User: My target is a Streptococcus transcriptional regulator: CEAICSLENELLKVSSNTLIYLKALNTLSNFYSLVGREQEYEANYSHLIELYQTKNLDHQEFLFGYIRVRYNYAHYLVSKEKYNEAIQEALETIELCKQRQTSYQLAPLLILVGNAGAKFLDREQVKNYYIEARELCKIYNNPLMLMKIENYLKELDTV

My starting design is a 63-residue minibinder: MKIKMKPIIIPLSKGRKLIIILDYDPDIPDDDNEYGMTDENGNELNPPDLSDEDKEIIKKALE

Predicted complex (target, then binder):
């Protein structure tokens, strides 16, 4: 609580028009998520999205921050078993990544869609999401994530 | 208005650390202002990047 209260107080001193404000607000959202203060997390998420929508996403700092915040939210929705909402959030964020020609968080987003949709999306769709994530992990040399994806693909074939 | 918050350091599993820094000076470029929830190497950490064990450690530290 002390850390959260301290950050809340410091945010009052920062212009909401700055990158540091957005980063600090995201950290506060992470705290709310981690301690289970869901109403505050969702309010902060809405505020973050509103602010990011006013920013020029041609600047990498704003683009990557926006993608991160949306990925965090999709992950949060999965933790609440709101799978359809999580998939929609993740797919919109994946589309943004492709439109902006960035791979930032793209593999984690694809994995999230596959995992969240494993029970009710078409098996071939789920497989395709994992395959795309796998190819990204090969390109960017991410062996730990690659191993996890290979396990997901194996499990999909046996179920 | 300048802001300098005392760094918060939370020990995590396997000898890792979570570090929270807020240093804000409106007179320098945004890129030079330091803020983040990072590991000991400066890599950004968010809840999806954390193990369940580390999330519980952080939760207890924040409570």
């Amino acid at each position: 609580c002390e850390a959260i209260c301290s950050l809340e107080n410091e945010l009052l001193k920062v212009s909401s028009n700055t990158l540091i404000y957005l980063k600090a607000l995201n950290t506060l959202s992470n705290f709310y998520s981690l301690v289970g203060r869901e109403q505050e997390y969702e309010a902060n998420y809405s505020h973050l999205i509103e602010l990011y929508q006013t920013k020029n996403l041609d600047h990498q700092e704003f683009l990557f921050g926006y993608i991160r915040v949306r990925y965090n939210y999709a992950h949060y929705l999965v933790s609440k078993e709101k799978y359809n909402e999580a998939i929609q959030e993740a797919l919109e964020t994946i589309e943004l990544c492709k439109q902006r020609q960035t791979s930032y968080q793209l593999a984690p987003l694809l994995i999230l869609v596959g995992n969240a949709g494993a029970k009710f999306l078409d098996r071939e769709q789920v497989k395709n999401y994992y395959i795309e994530a796998r190819e990204l992990c090969k390109i960017y040399n991410n062996p730990l994530m690659l191993m996890k994806i290979e396990n997901y693909l194996k499990e999909l074939d046996t179920v | 208005m300048k802001i300098k918050m005392k760094p918060i350091i939370i020990p995590l599993s396997k000898g890792r650390k979570l570090i929270i820094i807020l240093d804000y000076d409106p007179d320098i470029p945004d890129d030079d202002n330091e803020y983040g929830m990072t590991d000991e190497n400066g890599n950004e950490l968010n809840p999806p990047d954390l193990s369940d064990e580390d999330k519980e450690i952080i939760k207890k530290a924040l409570e």

How does it sit?

Model: All structures and outcomes here are computational estimates, and none has been measured. The binder lays its strands across the target's helices. Its Y35 nestles among target L7, I20, K23 and A24 and hydrogen-bonds to T27, while its L22 meets target E10 and I20. The binder's loop from N46 to D49 reaches target N30, R68 and N72, and its helix covers target F31, L34 and V35. This design is the reference until a mutant beats it.

User: After E44I, how well does it bind?

Model: Probably less well. The binder's loop glutamate only grazes target N26, R68 and Y104. Isoleucine rests against R68, but binder N46 loses its hydrogen bond to target N72. An acid may be the better neighbour for that arginine.

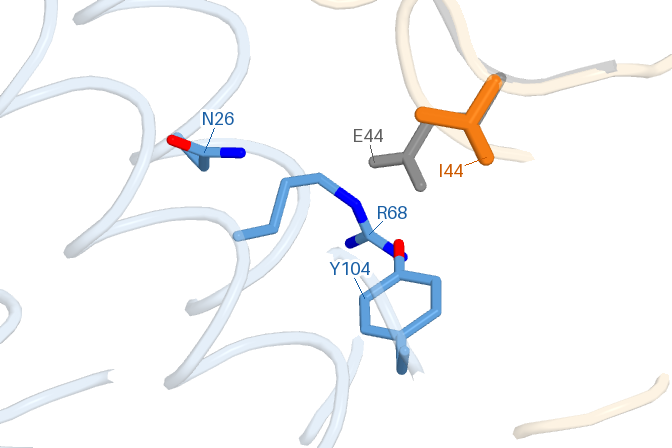
E44I beside target N26, R68 and Y104, with the old side chain gray, the new one orange and target residues blue. These views use one predicted model apiece and draw its polar contacts as dashes; some don't hold up in repeat predictions, and the text doesn't count them.

User: Is D49W likely to gain or lose affinity?

Model: It is predicted to lose affinity. The loop trades a salt bridge with target R68 for contact with N142 and M145, and binder P48 comes away from target N72 and H75. The bulky ring apparently fails to repay those losses.

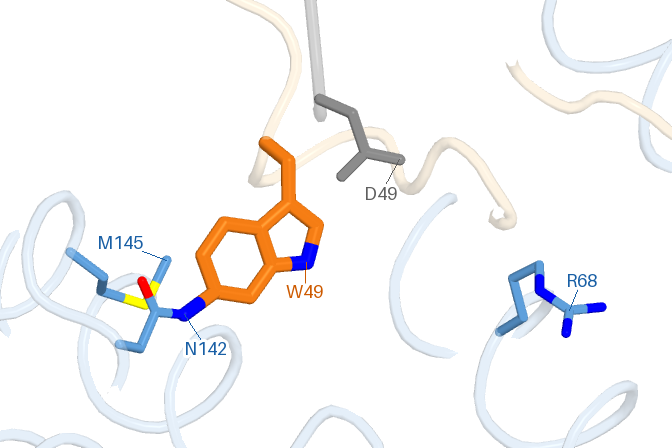
D49W with target R68, N142 and M145.

User: I only have budget for mutants that improve binding. Does Y35L/E63V qualify?

Model: It doesn't; predicted binding drops. Leucine on the third strand keeps target K23 and A24 but gives up L7, I20 and the T27 hydrogen bond. That may outweigh the terminal valine's new contact with target V35, though the swaps are not separated.

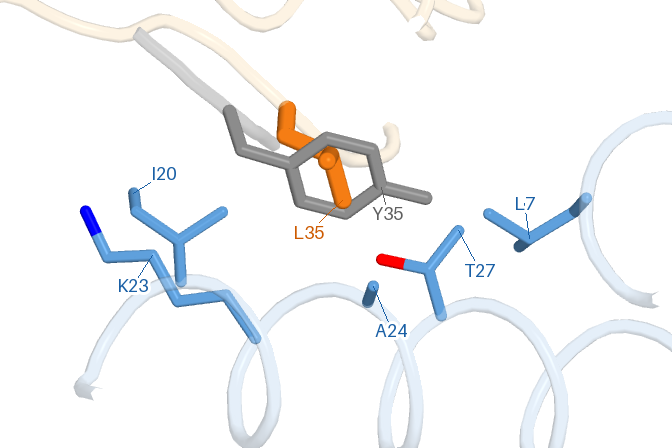
Y35L with target L7, I20, K23, A24 and T27.

User: How does it bind after L22D?

Model: Probably far less well. Leucine on the second strand lies against target E10 and I20, so aspartate might both sacrifice packing and repel E10. The mutant cannot be placed reliably, leaving its contacts unknown.

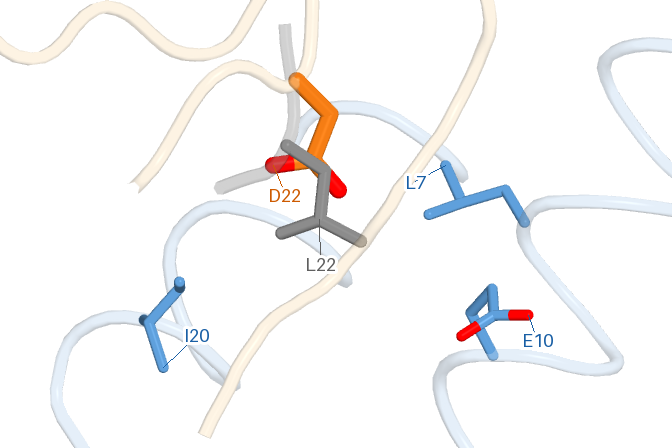
L22D with target L7, E10 and I20.

User: Should D23E/P47S gain or lose affinity?

Model: It is expected to gain, and becomes the reference. Binder E23, on the second strand, just brushes target I20, while the loop serine keeps proline's contact with target N30 but drops L34. Binder E44 settles against target R68. These contacts do not clearly explain the gain.

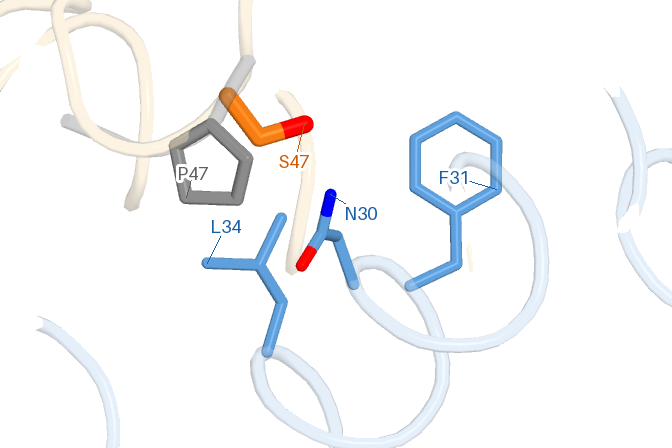
P47S with target N30, F31 and L34.

User: Does S47I make my budget?

Model: It does; predicted binding rises, and the swap carries forward. Where serine touches only target N30, isoleucine also reaches F31 and L34, plausibly covering that hydrophobic patch with its branched side chain. Binder N46 adds a hydrogen bond to target R68.

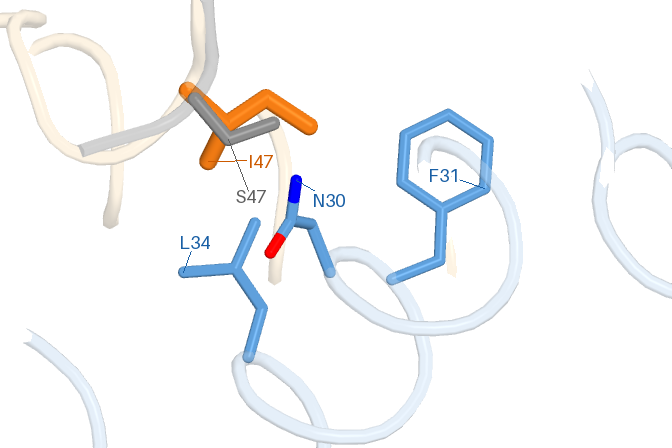
S47I with target N30, F31 and L34.

User: How well does E34L/N46Q bind?

Model: Probably about as well as the reference, which stays. Binder position 34 skims target I20 either way. In the loop, glutamine keeps the hydrogen bond to target N72 and exchanges the one to R68 for one to Q105, perhaps an even trade.

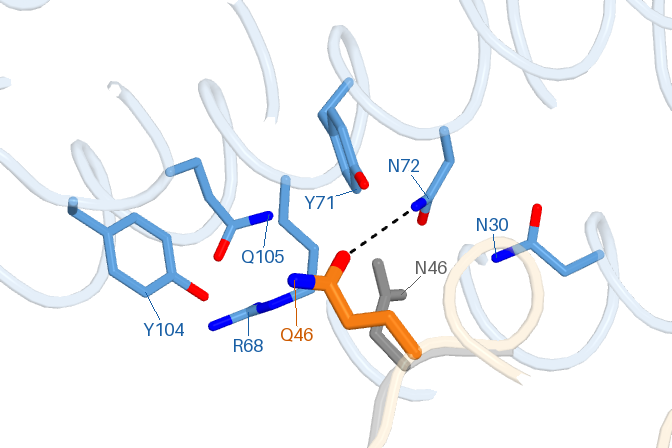
N46Q with target N30, R68, Y71, N72, Y104 and Q105.

User: Which way does L22R/D30M move affinity?

Model: Down, by prediction. Arginine replaces leucine's light contacts with a salt bridge to target E10 and a hydrogen bond to S6. Methionine abandons the loop's hydrogen bond to the target L19 backbone for H59 and F62, and binder Y35 loses its bond to target T27. Either swap could be responsible.

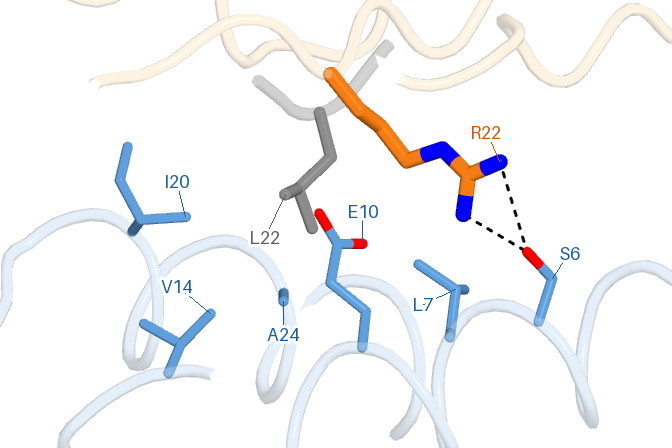
L22R with nearby target residues, including S6, E10 and I20.

User: Does Y24A/N33A/Y35F/A61N qualify as an improvement?

Model: No; computed binding falls. Binder A24 loses tyrosine's contact with target V14 and its bond to the S15 backbone. Binder F35 still packs but lacks the hydroxyl that bonds to target T27. Binder positions 33 and 61 keep their contacts, so the missing tyrosines are the likelier cause.

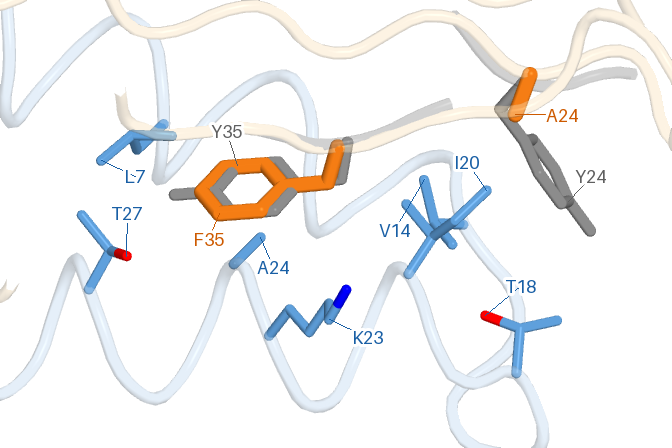
Y35F and Y24A with target residues including V14, I20, K23 and T27.

User: After L22K/N33R, how is binding?

Model: Probably much weaker. Lysine finds no lasting partner, arginine loosens the third strand's hold on target I20, and binder I47 loses target L34. Long, charged side chains may suit this largely hydrophobic stretch poorly.

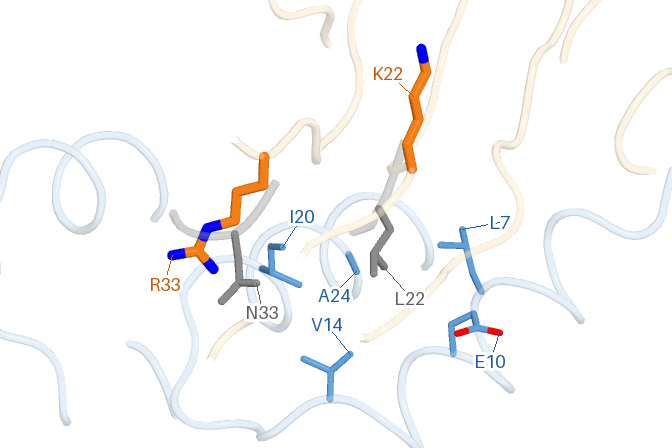
L22K and N33R with target L7, E10, V14, I20 and A24.

User: Would I3T/M5R/L22Y/Y24L gain or lose affinity?

Model: A large loss is predicted. Threonine lets go of target E10 and K13. Arginine pairs with E10 but sits near the like charge of K13. Tyrosine bonds to target S6, while leucine forfeits the bond to the target S15 backbone. No single swap can be blamed.

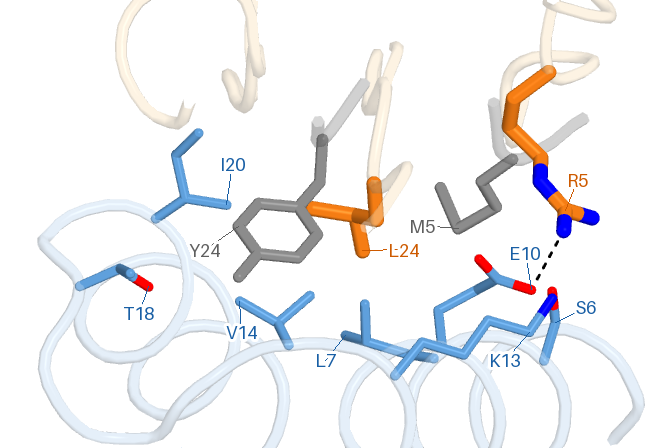
Y24L and M5R with target residues including E10, K13, V14 and I20.

User: Is L22A/Y24L/E34Q/E44R worth my budget?

Model: No; modelled binding falls sharply. Alanine loses touch with the target, leucine again cannot bond to target S15, and glutamine changes little. Arginine replaces a salt bridge to target R68 with positive charge near K23 and R68, so repulsion may compound the strand's losses.

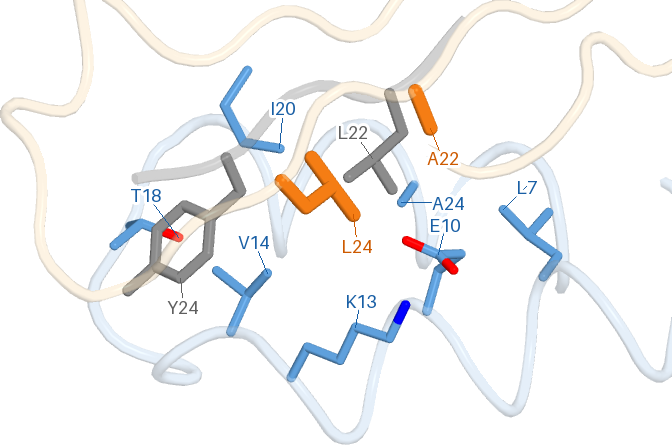
Y24L and L22A with target residues including E10, V14 and I20.

User: How well does Y35I bind?

Model: Probably far less well. Isoleucine still meets target I20, K23 and A24 but cannot hydrogen-bond to T27, and binder N46 loses its bond to target R68. This lone swap suggests that the site prefers a flat ring with a polar tip.

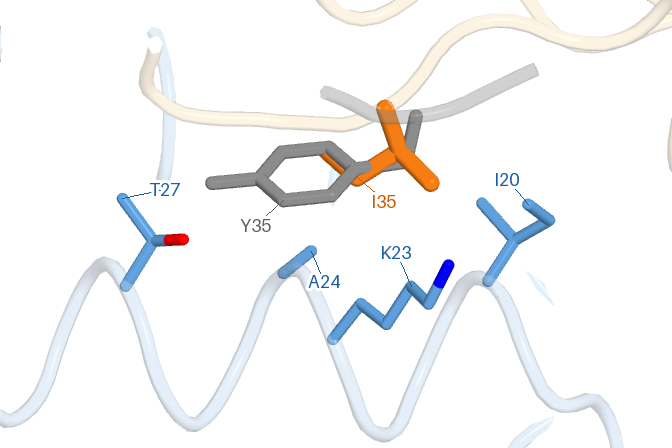
Y35I with target I20, K23, A24 and T27.

User: Is M5I/Y35H likely to gain or lose?

Model: It is expected to lose affinity. Isoleucine touches target E10 as methionine does, and histidine keeps tyrosine's packing and a bond to target T27. Binder N46 loses its bond to target R68, but the contacts otherwise explain little.

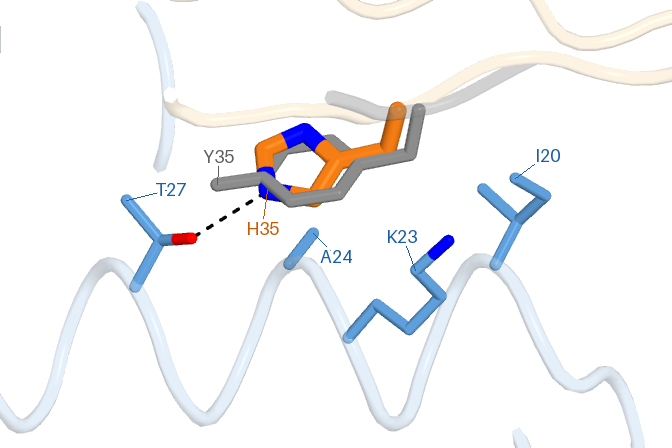
Y35H with target I20, K23, A24 and T27.

User: Does E23D/E44R/I47P/K55R qualify?

Model: It doesn't; predicted binding drops steeply. Binder positions 23 and 47 revert to their starting residues, with aspartate leaving target I20 and proline missing target F31 and L34. Binder R44 faces the like charge of target R68, while R55 on the binder's helix keeps target L34. Lost packing and repulsion may both contribute.

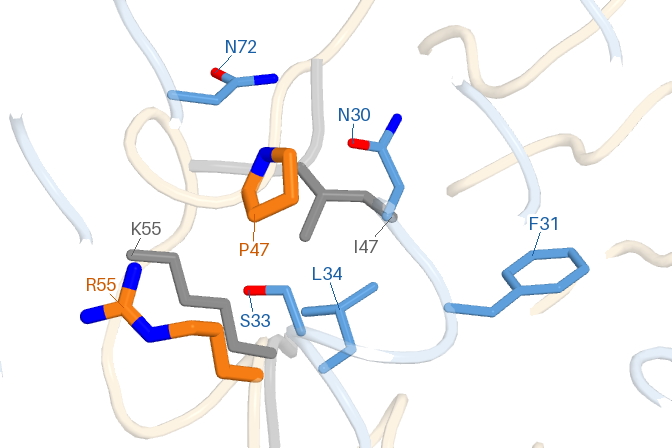
I47P and K55R with target N30, F31, S33, L34 and N72.

User: And how well does M5N/Y35H bind?

Model: Probably much less well. Asparagine hydrogen-bonds to target E10 instead of packing there, histidine again bonds to target T27, and binder N46 leaves target R68. Only binder position 5 differs from the milder M5I/Y35H, suggesting that this loop site prefers a hydrophobic residue.

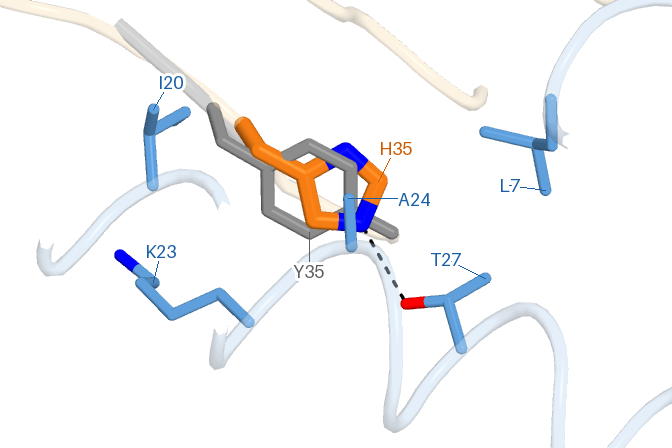
Y35H with target L7, I20, K23, A24 and T27.

User: Should M1H/N33F/M37N/E44D gain or lose affinity?

Model: It is predicted to gain, and becomes the reference. On the third strand, phenylalanine extends contact from target I20 to L19, and asparagine turns packing against target T27 into a hydrogen bond. Aspartate preserves the salt bridge to target R68, and binder position 1 stays off the interface. Both strand swaps seem to match their partners' chemistry, but neither is tested alone.

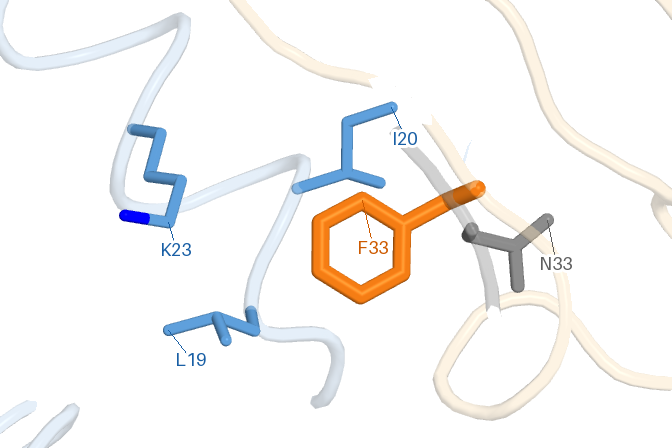
N33F with target L19, I20 and K23.

User: Does I47Y/L62F earn a place in my budget?

Model: No; computed binding is far weaker. Binder I47 covers target N30, F31 and L34, and L62 on the binder's helix fits against target I4, F31 and V35. Larger rings may crowd that patch, but there is no trustworthy pose to confirm it.

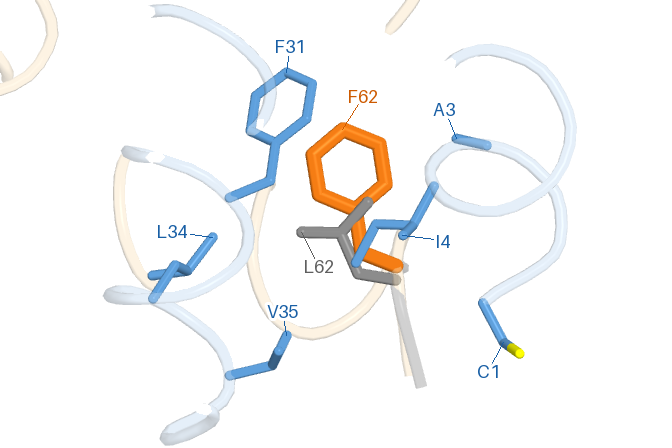
L62F with target C1, A3, I4, F31, L34 and V35.

User: After N46E, how well does it bind?

Model: Probably far less well. Glutamate gains a salt bridge to target R68 but loses asparagine's hydrogen bonds to R68 and N72, and binder F33 slips off target L19. An amide, which both donates and accepts hydrogen bonds, seems more useful here than a charge.

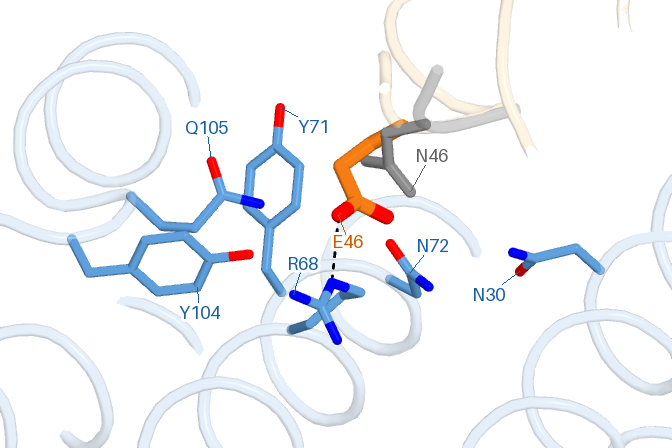
N46E with target N30, R68, Y71, N72, Y104 and Q105.

User: Which design is best overall?

Model: The one carrying M1H/D23E/N33F/M37N/E44D/P47I, predicted with a confident interface to bind far better than the start: HKIKMKPIIIPLSKGRKLIIILEYDPDIPDDDFEYGNTDENGNDLNIPDLSDEDKEIIKKALE

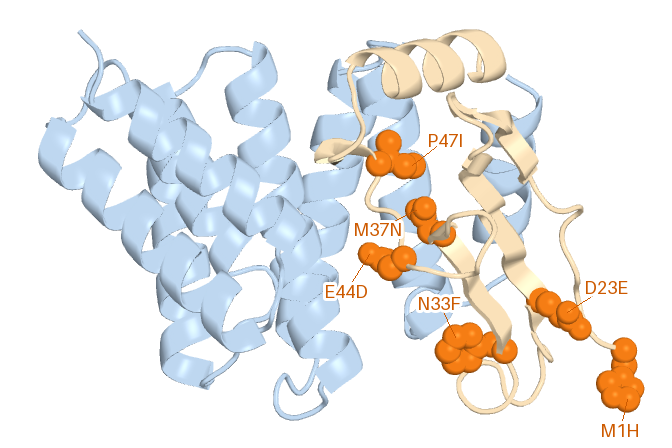
The final complex, with the target pale blue, the binder pale orange and side chains that differ from the start as orange spheres.

User: What does this target want from a binder?

Model: The predictions favor hydrophobic cover with well-placed hydrogen bonds. On the binder's strands, that means Y35 reaching target T27, with L22, Y24 and F33 around target I20, and a hydrophobic residue nearby at binder position 5. Binder I47, I58 and L62 cover the target patch of F31, L34 and V35. Near target R68 and N72, the binder's loop does best with an amide at 46, an acid at 44 and aspartate kept at 49. Support for binder F33 and N37 comes only from a combined mutant.

The predictions disfavor charge at binder position 22, replacing the tyrosine at 35, glutamate at 46 and tryptophan at 49. Combined swaps also caution against arginine at 44 and against placing aromatic rings at both 47 and 62.